User: How does a small helical binder hold on to a surface where arginines, acidic side chains and hydrophobic patches lie side by side? The site is on a 4'-phosphopantetheinyl transferase domain-containing protein from Bacteroidales.

Target: MIEIYETPIDTGDGMSRRESERYAAISLIAKALGNRARLDHDEEGRPLVKGCDFEGMISISHCADRCLLAVTREKDVSIGIDTETWREQLLRVAPRFMTPAEVAAYDSPALLLLAWTTKEAVYKAARTPGLALQEILLPLPAPDGKEFTVTARDIVFKATSVALSPLRAVTLAERR

Starting minibinder, 70 residues: DEELDELENSYRKFNEEMYQKGKKIFLKFLKENGLEPTEESIYDFIDEVKFGFPKQFQDLLVDRLLEEFQ

Predicted structure:
């Protein structure tokens, strides 16, 4: 079972954007895993949990106003979660992370958000050094359901569109 | 955008070489826009220059720029 936790990012007076994001992530770790759990990162920037008896995997993502945490305690399951809000720049950068066929098929704000968040979530779940986002192959045509299959270098992932609109997306990826 | 392409195509993990390439692009961005290196301009840079590589390496670039210029 994969649990998802969410909290707002408060960008009020006294904290920088980076401080606010980190505070939100630490708060989610404490909510999910207890006050002794400490958030750390490896050399590639992946989140790790220290200071408690947690055995499993986490994935963290934030956008402008929200931080999300995915947690699994299942053995041999790798997960990734990504959230993003709509930014016009996605139109310009799509060819940098999508194949031409994907660009043609994922041709609305919601579909571009789905494409971006799916590739980011799968990248996190794959844990494959040097994996390029264009190597993460989206379904063609675009999926009509919330669950779909994604392939990266012959490895199959299950992706779940947790939330999707023209303004925001949340995508969870898992490999069993 | 040959410099951006080079950064995106050659990295395998974030390291000093990748940081120096990203910093070069950042300093060019500052000069072209008449900006000083501040937290605001670092985030303006990241938001304006959309990278085609994973967000976690972009976050590491931000961390290093903040460390050096703040």
């Amino acid at each position: 079972m994969i649990e998802i936790y969410e909290t707002p990012i408060d960008t009020g007076d006294g904290m920088s954007r980076r401080e606010s994001e980190r505070y939100a992530a630490i708060s989610l770790i404490a909510k999910a895993l207890g006050n002794r759990a400490r958030l750390d990162h490896d050399e590639e920037g992946r989140p790790l949990v220290k200071g408690c008896d947690f055995e499993g995997m986490i994935s963290i993502s934030h956008c402008a106003d929200r931080c999300l945490l995915a947690v699994t305690r299942e053995k041999d399951v790798s997960i990734g979660i990504d959230t993003e809000t709509w930014r016009e720049q996605l139109l310009r950068v799509a060819p940098r992370f999508m194949t031409p066929a994907e660009v043609a098929a994922y041709d609305s704000p919601a579909l571009l958000l789905l494409a971006w968040t799916t590739k980011e979530a799968v990248y996190k779940a794959a844990r494959t050094p040097g994996l390029a986002l264009q190597e993460i192959l989206l379904p063609l045509p675009a999926p009509d359901g919330k669950e779909f299959t994604v392939t990266a270098r012959d490895i199959v992932f299950k992706a779940t569109s947790v939330a999707l609109s023209p303004l925001r997306a949340v995508t969870l990826a898992e490999r069993r | 955008d040959e410099e951006l392409d080079e950064l995106e195509n050659s990295y395998r993990k974030f390291n000093e070489e990748m940081y120096q390439k990203g910093k070069k692009i950042f300093l060019k961005f500052l000069k072209e826009n008449g900006l000083e290196p501040t937290e605001e301009s670092i985030y303006d840079f990241i938001d304006e220059v959309k990278f085609g590589f994973p967000k976690q390496f972009q976050d590491l670039l931000v961390d290093r720029l903040l460390e050096e210029f703040q």

Reply: It has to pair charges and fit hydrophobic surfaces while paying for the water it strips from polar groups. All structures and binding effects here are model predictions, and experiments could show otherwise.

User: Each round makes swaps in the binder's parent sequence, the best one so far. D1, at the N-terminus, only grazes the target's R96. Is predicted binding lower or higher after D1K?

Reply: Lower, and the variant has no reliable placement on the target. Lysine may repel R96, though so faint a contact makes that tentative.

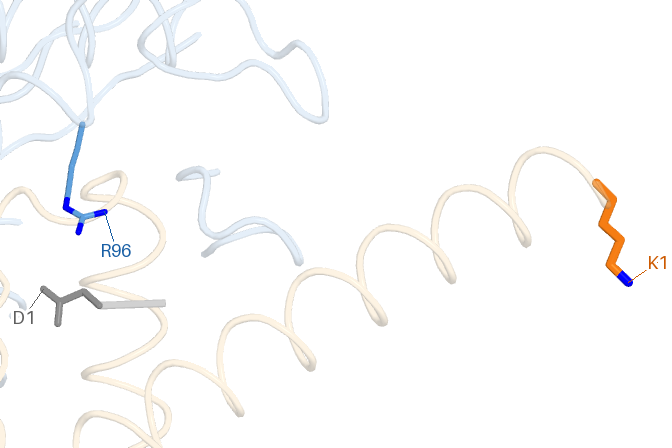
D1K overlaid on the parent's pose near R96, with the old side chain gray, the new one orange and the target blue. Each close-up shows one of several predicted models, with close polar atoms joined by dashes; some don't hold up in repeat predictions, and the text doesn't count them.

User: Loop residue F51 brushes the target's W116. K55, in helix 4, forms salt bridges with the target's D82 and E84, hydrogen-bonds to T83 and E120, and rests against W116 and E120. Does F51M/K55D hurt binding?

Reply: Yes, predicted binding falls sharply, with no dependable pose. Aspartate among the target's carboxylates probably meets repulsion, but the two swaps can't be separated.

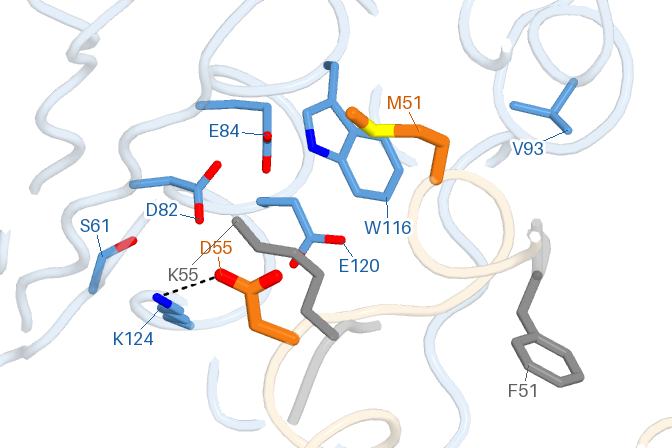
F51M/K55D with target residues including D82, E84, W116 and E120.

User: Is F51L alone, at that light contact with the target's W116, a stronger binder?

Reply: No, it's predicted to be much weaker, and its placement is uncertain. The parent's faint contact doesn't explain that. The ring may supply a shape or bulk that leucine lacks.

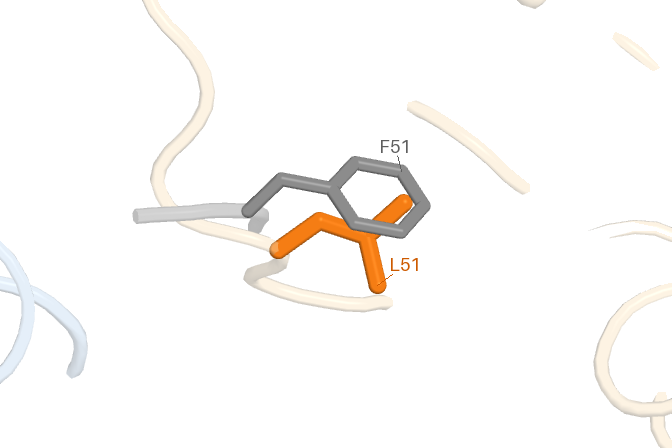
F51L overlaid on the parent's pose, with no target residue close enough to draw.

User: F51Q/D63S changes the same ring and also D63, which pairs with the target's R18 from helix 4. Lower or higher?

Reply: Far lower in the prediction, without a credible pose. Every replacement of F51 so far accompanies a large loss, so the cost of removing the salt bridge is unclear.

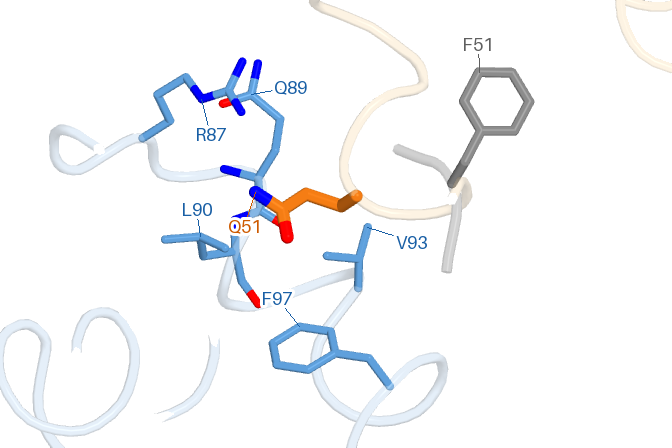
F51Q overlaid on the parent's pose near the target's R87, Q89, L90, V93 and F97.

User: E8, in helix 1, lies against the target's R96 and forms a salt bridge with it. Does E8F hurt?

Reply: No, predicted binding is essentially unchanged, and the parent stays. F8 still lies against R96, so contact between ring and arginine may make up for the lost charge pair.

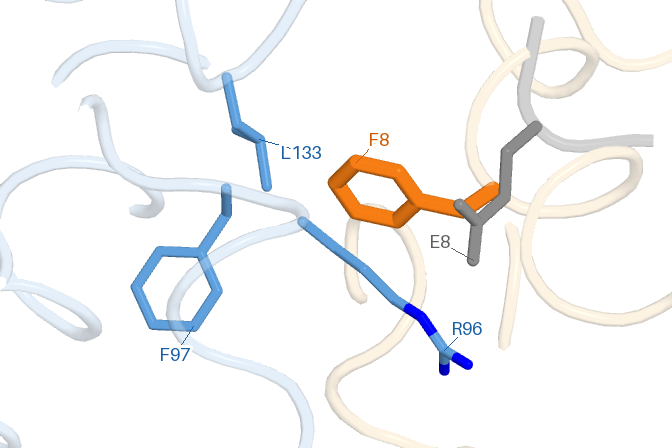
E8F with the target's R96, F97 and L133.

User: In helix 4, D63 pairs with the target's R18 and L66 leans on it. Is D63Y/L66D a stronger binder?

Reply: No, it's predicted to be weaker, with no settled pose. Moving the acid along the helix may spoil both the charge pairing and the hydrophobic contact.

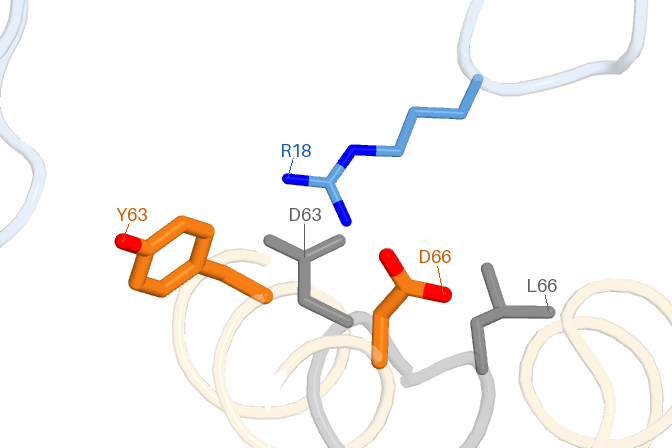
D63Y/L66D beside the target's R18.

User: Q56, in helix 4, hydrogen-bonds to the backbone of the target's E44 and touches Y123. Is binding lower or higher after Q56I?

Reply: Neither; it's predicted to be essentially the same, so Q56 stays. Isoleucine settles against the target's G45, perhaps trading a hydrogen bond for packing of similar value.

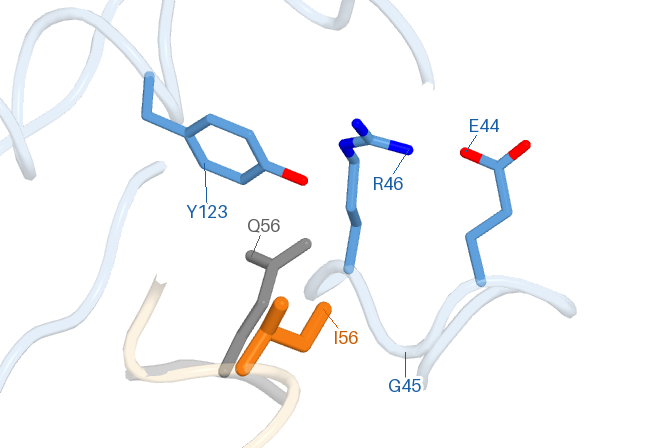
Q56I with the target's E44, G45, R46 and Y123.

User: K50, in helix 3, contacts the target's Q89 and V93, close to the like charge of R87. F57, in helix 4, skims the target's E44 and Y123. Does K50F/F57I hurt?

Reply: Yes, badly, according to the prediction, and no convincing pose emerges. Any relief of repulsion seems outweighed, perhaps by crowding at position 50 or poorer packing at 57.

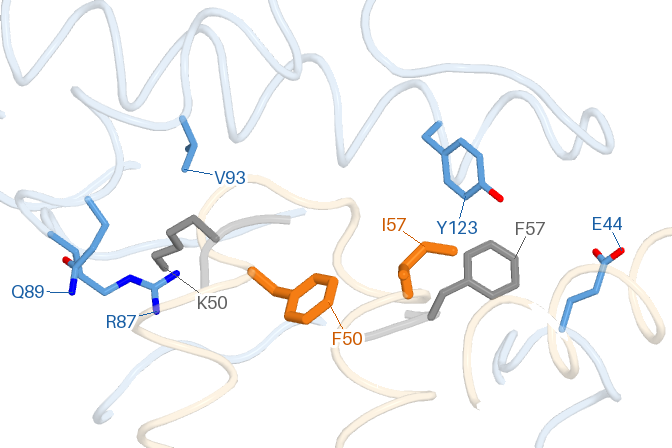
K50F/F57I overlaid on the parent's pose near the target's E44, R87, Q89, V93 and Y123.

User: Loop residue P54 rests on the target's Y123, and K55 reaches the target's D82, E84 and E120. Is P54D/K55R a stronger binder?

Reply: No, it's predicted to be far weaker and can't be placed reliably. Arginine keeps the charge but may be too bulky, while aspartate gives up proline's rigidity and nonpolar face. Either could be responsible.

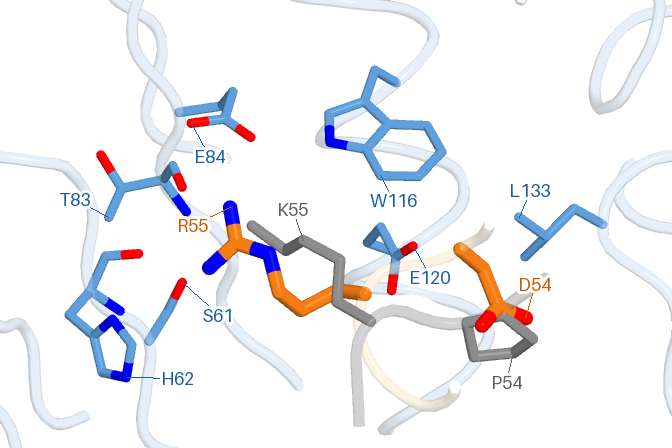
P54D/K55R overlaid on the parent's pose near target residues including E84, W116, E120 and L133.

User: D47, in helix 3, forms salt bridges with the target's R17 and R87 and a backbone hydrogen bond to Q89. F57 lies just within reach of the target's E44 and Y123. Lower or higher after D47A/F57M?

Reply: Much lower, as modelled, with the pose in doubt. Losing an acid between arginines is a plausible cause, although F57 also changes, as it does in the previous large loss involving that position.

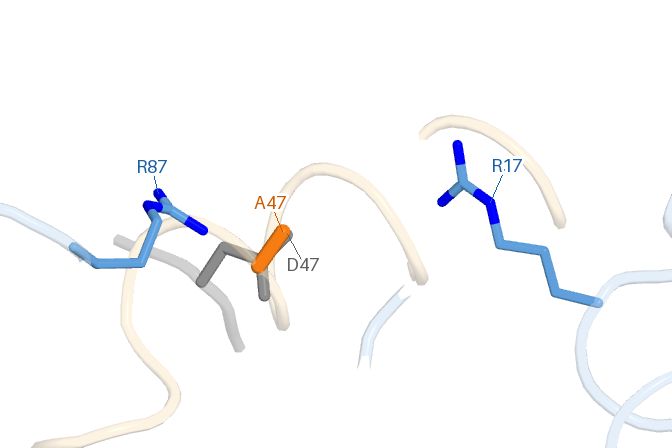
D47A with the target's R17 and R87.

User: L60, in helix 4, has only glancing contact with the target's E44 and G45. Does L60T hurt?

Reply: Yes, it's predicted to hurt, and the pose is unreliable. Those contacts explain little, but a short, beta-branched threonine may suit the helix less well than a longer side chain.

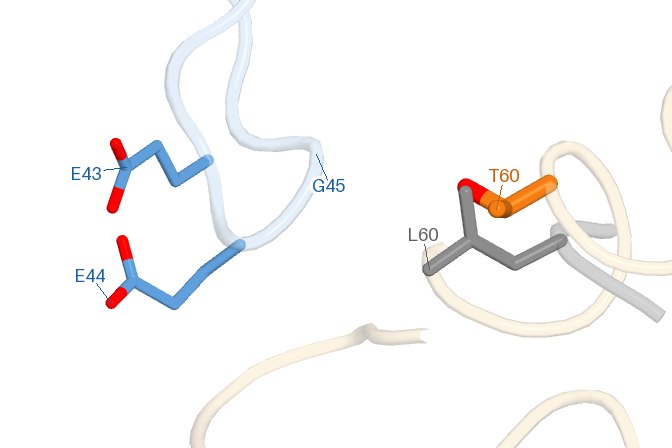
L60T with the target's E43, E44 and G45.

User: E39, in helix 3, hydrogen-bonds to the target's S16. Is E39Q a stronger binder?

Reply: No, it's expected to be weaker, with no clear placement. Glutamine has a similar shape and can still hydrogen-bond, which suggests that negative charge matters near the target's R17 and R18.

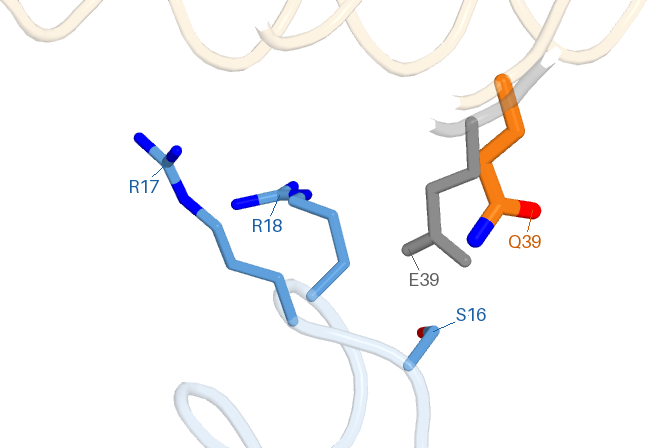
E39Q with the target's S16, R17 and R18.

User: D5, in helix 1, forms a salt bridge with the target's R96. Lower or higher after D5F?

Reply: Predicted binding is lower, and the pose is uncertain. Phenylalanine is tolerated at position 8, but this approach to R96 apparently depends more on the acid.

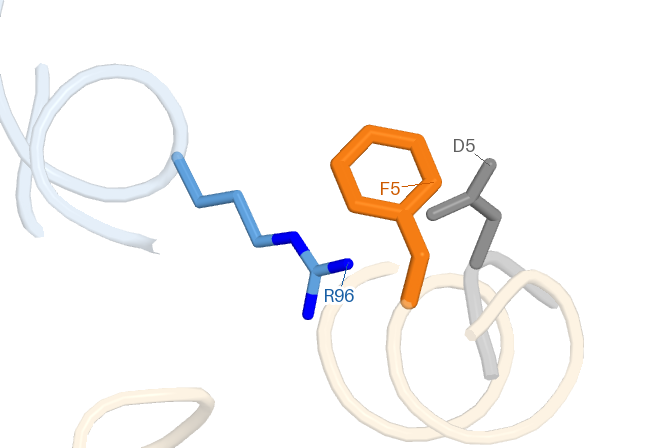
D5F beside the target's R96.

User: E39S/L66M changes the hydrogen-bond partner of the target's S16 and the leucine lying against its R18. Does that hurt?

Reply: Yes, the predicted loss is large, and no trustworthy pose remains. Serine removes the charge, as glutamine does, and also shortens the reach. Methionine's share is unknown.

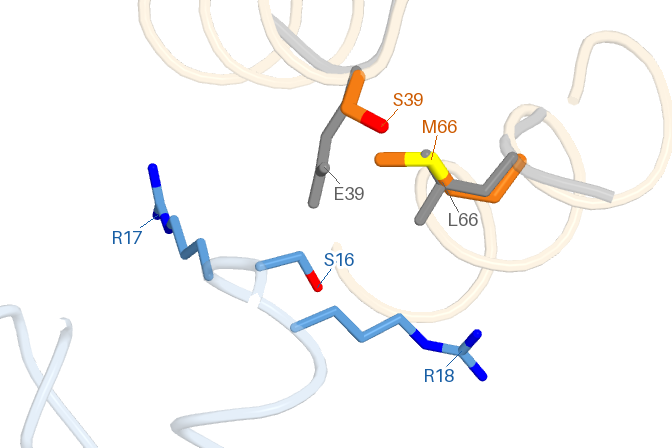
E39S/L66M overlaid on the parent's pose near the target's S16, R17 and R18.

User: Loop residue K13 forms a salt bridge with the target's E43. Is K13Y a stronger binder?

Reply: Yes, it's predicted to be stronger, and it becomes the parent sequence. Y13 lies against the target's P129 and G130, where a flat ring probably gains more than an exposed salt bridge provides. The binder's D47 also gains a backbone hydrogen bond to the target's R87, and K50 no longer sits close to that like charge.

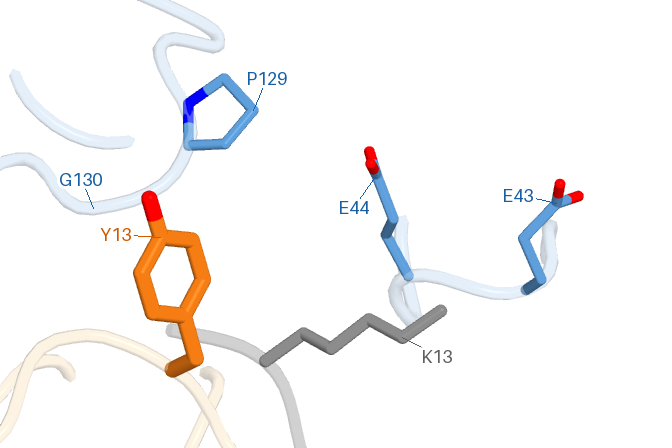
K13Y with the target's E43, E44, P129 and G130.

User: In this parent, E8 still pairs with and lies against the target's R96. K55 bridges to the target's D82 and E84, with further contacts to T83, W116 and E120. Lower or higher after E8H/K55N?

Reply: Higher in the prediction, so both swaps carry forward. H8 stays against R96 and hydrogen-bonds to its backbone. N55 gives up the salt bridges, instead touching and hydrogen-bonding to the target's E120 and K124. A compact, neutral amide may fit these mixed charges at a lower cost in lost water, though neither swap can be credited alone.

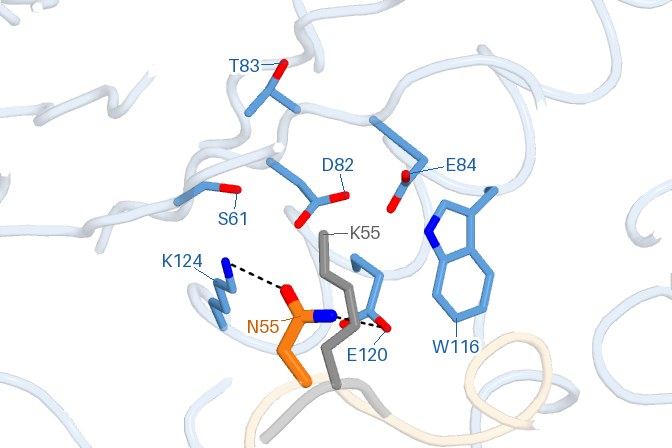
K55N with target residues including D82, E84, E120 and K124.

User: L4, in helix 1, leans on the target's R96, and P54 now rests on the target's Y123 and L133. Does L4V/P54R hurt?

Reply: Yes, predicted binding drops steeply, and the parent stays. V4 has no steady contact. R54 keeps Y123 and hydrogen-bonds to the backbone of the target's L131, but loses L133. The binder's N55 exchanges the target's K124 for D82, and K50 moves against the target's R87. Lost hydrophobic packing and a disturbed loop could both contribute.

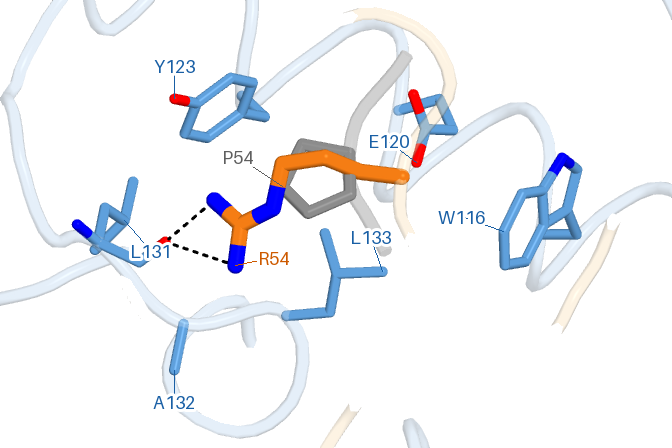
P54R with target residues including Y123, L131 and L133.

User: V49, in helix 3, scarcely reaches the target's Q89, and L60 grazes its E44. Is V49I/L60K a stronger binder?

Reply: Yes, stronger as modelled, and both swaps are kept. K60 lies along the target's E44 and forms a salt bridge with it, while I49 only brushes the target's Q89 and R96. The binder's Q56 loses contact with the target's R46. Lysine offers length and a complementary charge that threonine lacks, a likely explanation, though I49 may contribute.

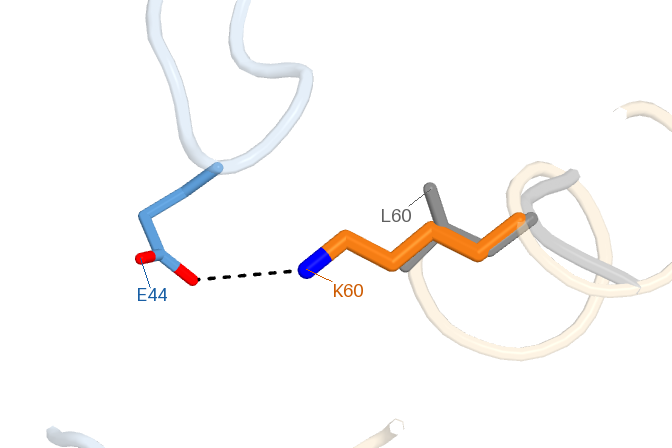
L60K beside the target's E44.

User: Which design comes out best overall?

Reply: The one carrying E8H/K13Y/V49I/K55N/L60K. It's predicted to bind far better than the starting design, with a confidently modelled interface.

Final sequence: DEELDELHNSYRYFNEEMYQKGKKIFLKFLKENGLEPTEESIYDFIDEIKFGFPNQFQDKLVDRLLEEFQ

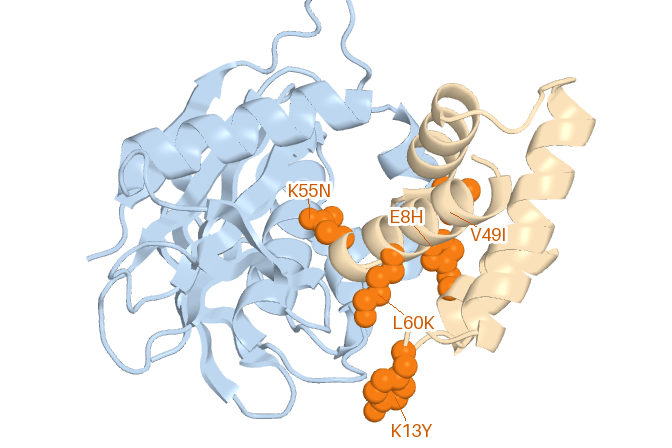
The whole final complex, with the target pale blue, the binder pale orange and side chains that differ from the start as orange spheres.

User: What does this target want from a binder?

Reply: The predictions favor phenylalanine at binder position 51. In the final model it nestles among the target's E84, R87, Q89, L90, V93 and W116, which may explain why even leucine fares poorly. They also favor tyrosine at 13 against the target's P129 and G130, and proline at 54 against its Y123 and L133, although P54 is only ever changed alongside another residue.

Around the target's arginines, they favor acids backed by nonpolar contact: D5 and L4 at R96, E39 and D47 around S16 and R17, and D63 and L66 at R18. The evidence is most direct for D5 and E39. Elsewhere, the best model has a neutral amide at binder position 55 between the target's E120 and K124, and lysines at 50 and 60 facing its E84 and E44. Positions 8 and 56 are more permissive.

The predictions argue against replacing F51, neutralizing D5 or E39, or putting threonine at 60, and they advise caution at F57. They also suggest judging each salt bridge separately, since some can be traded for a well-placed ring or hydrogen bonds.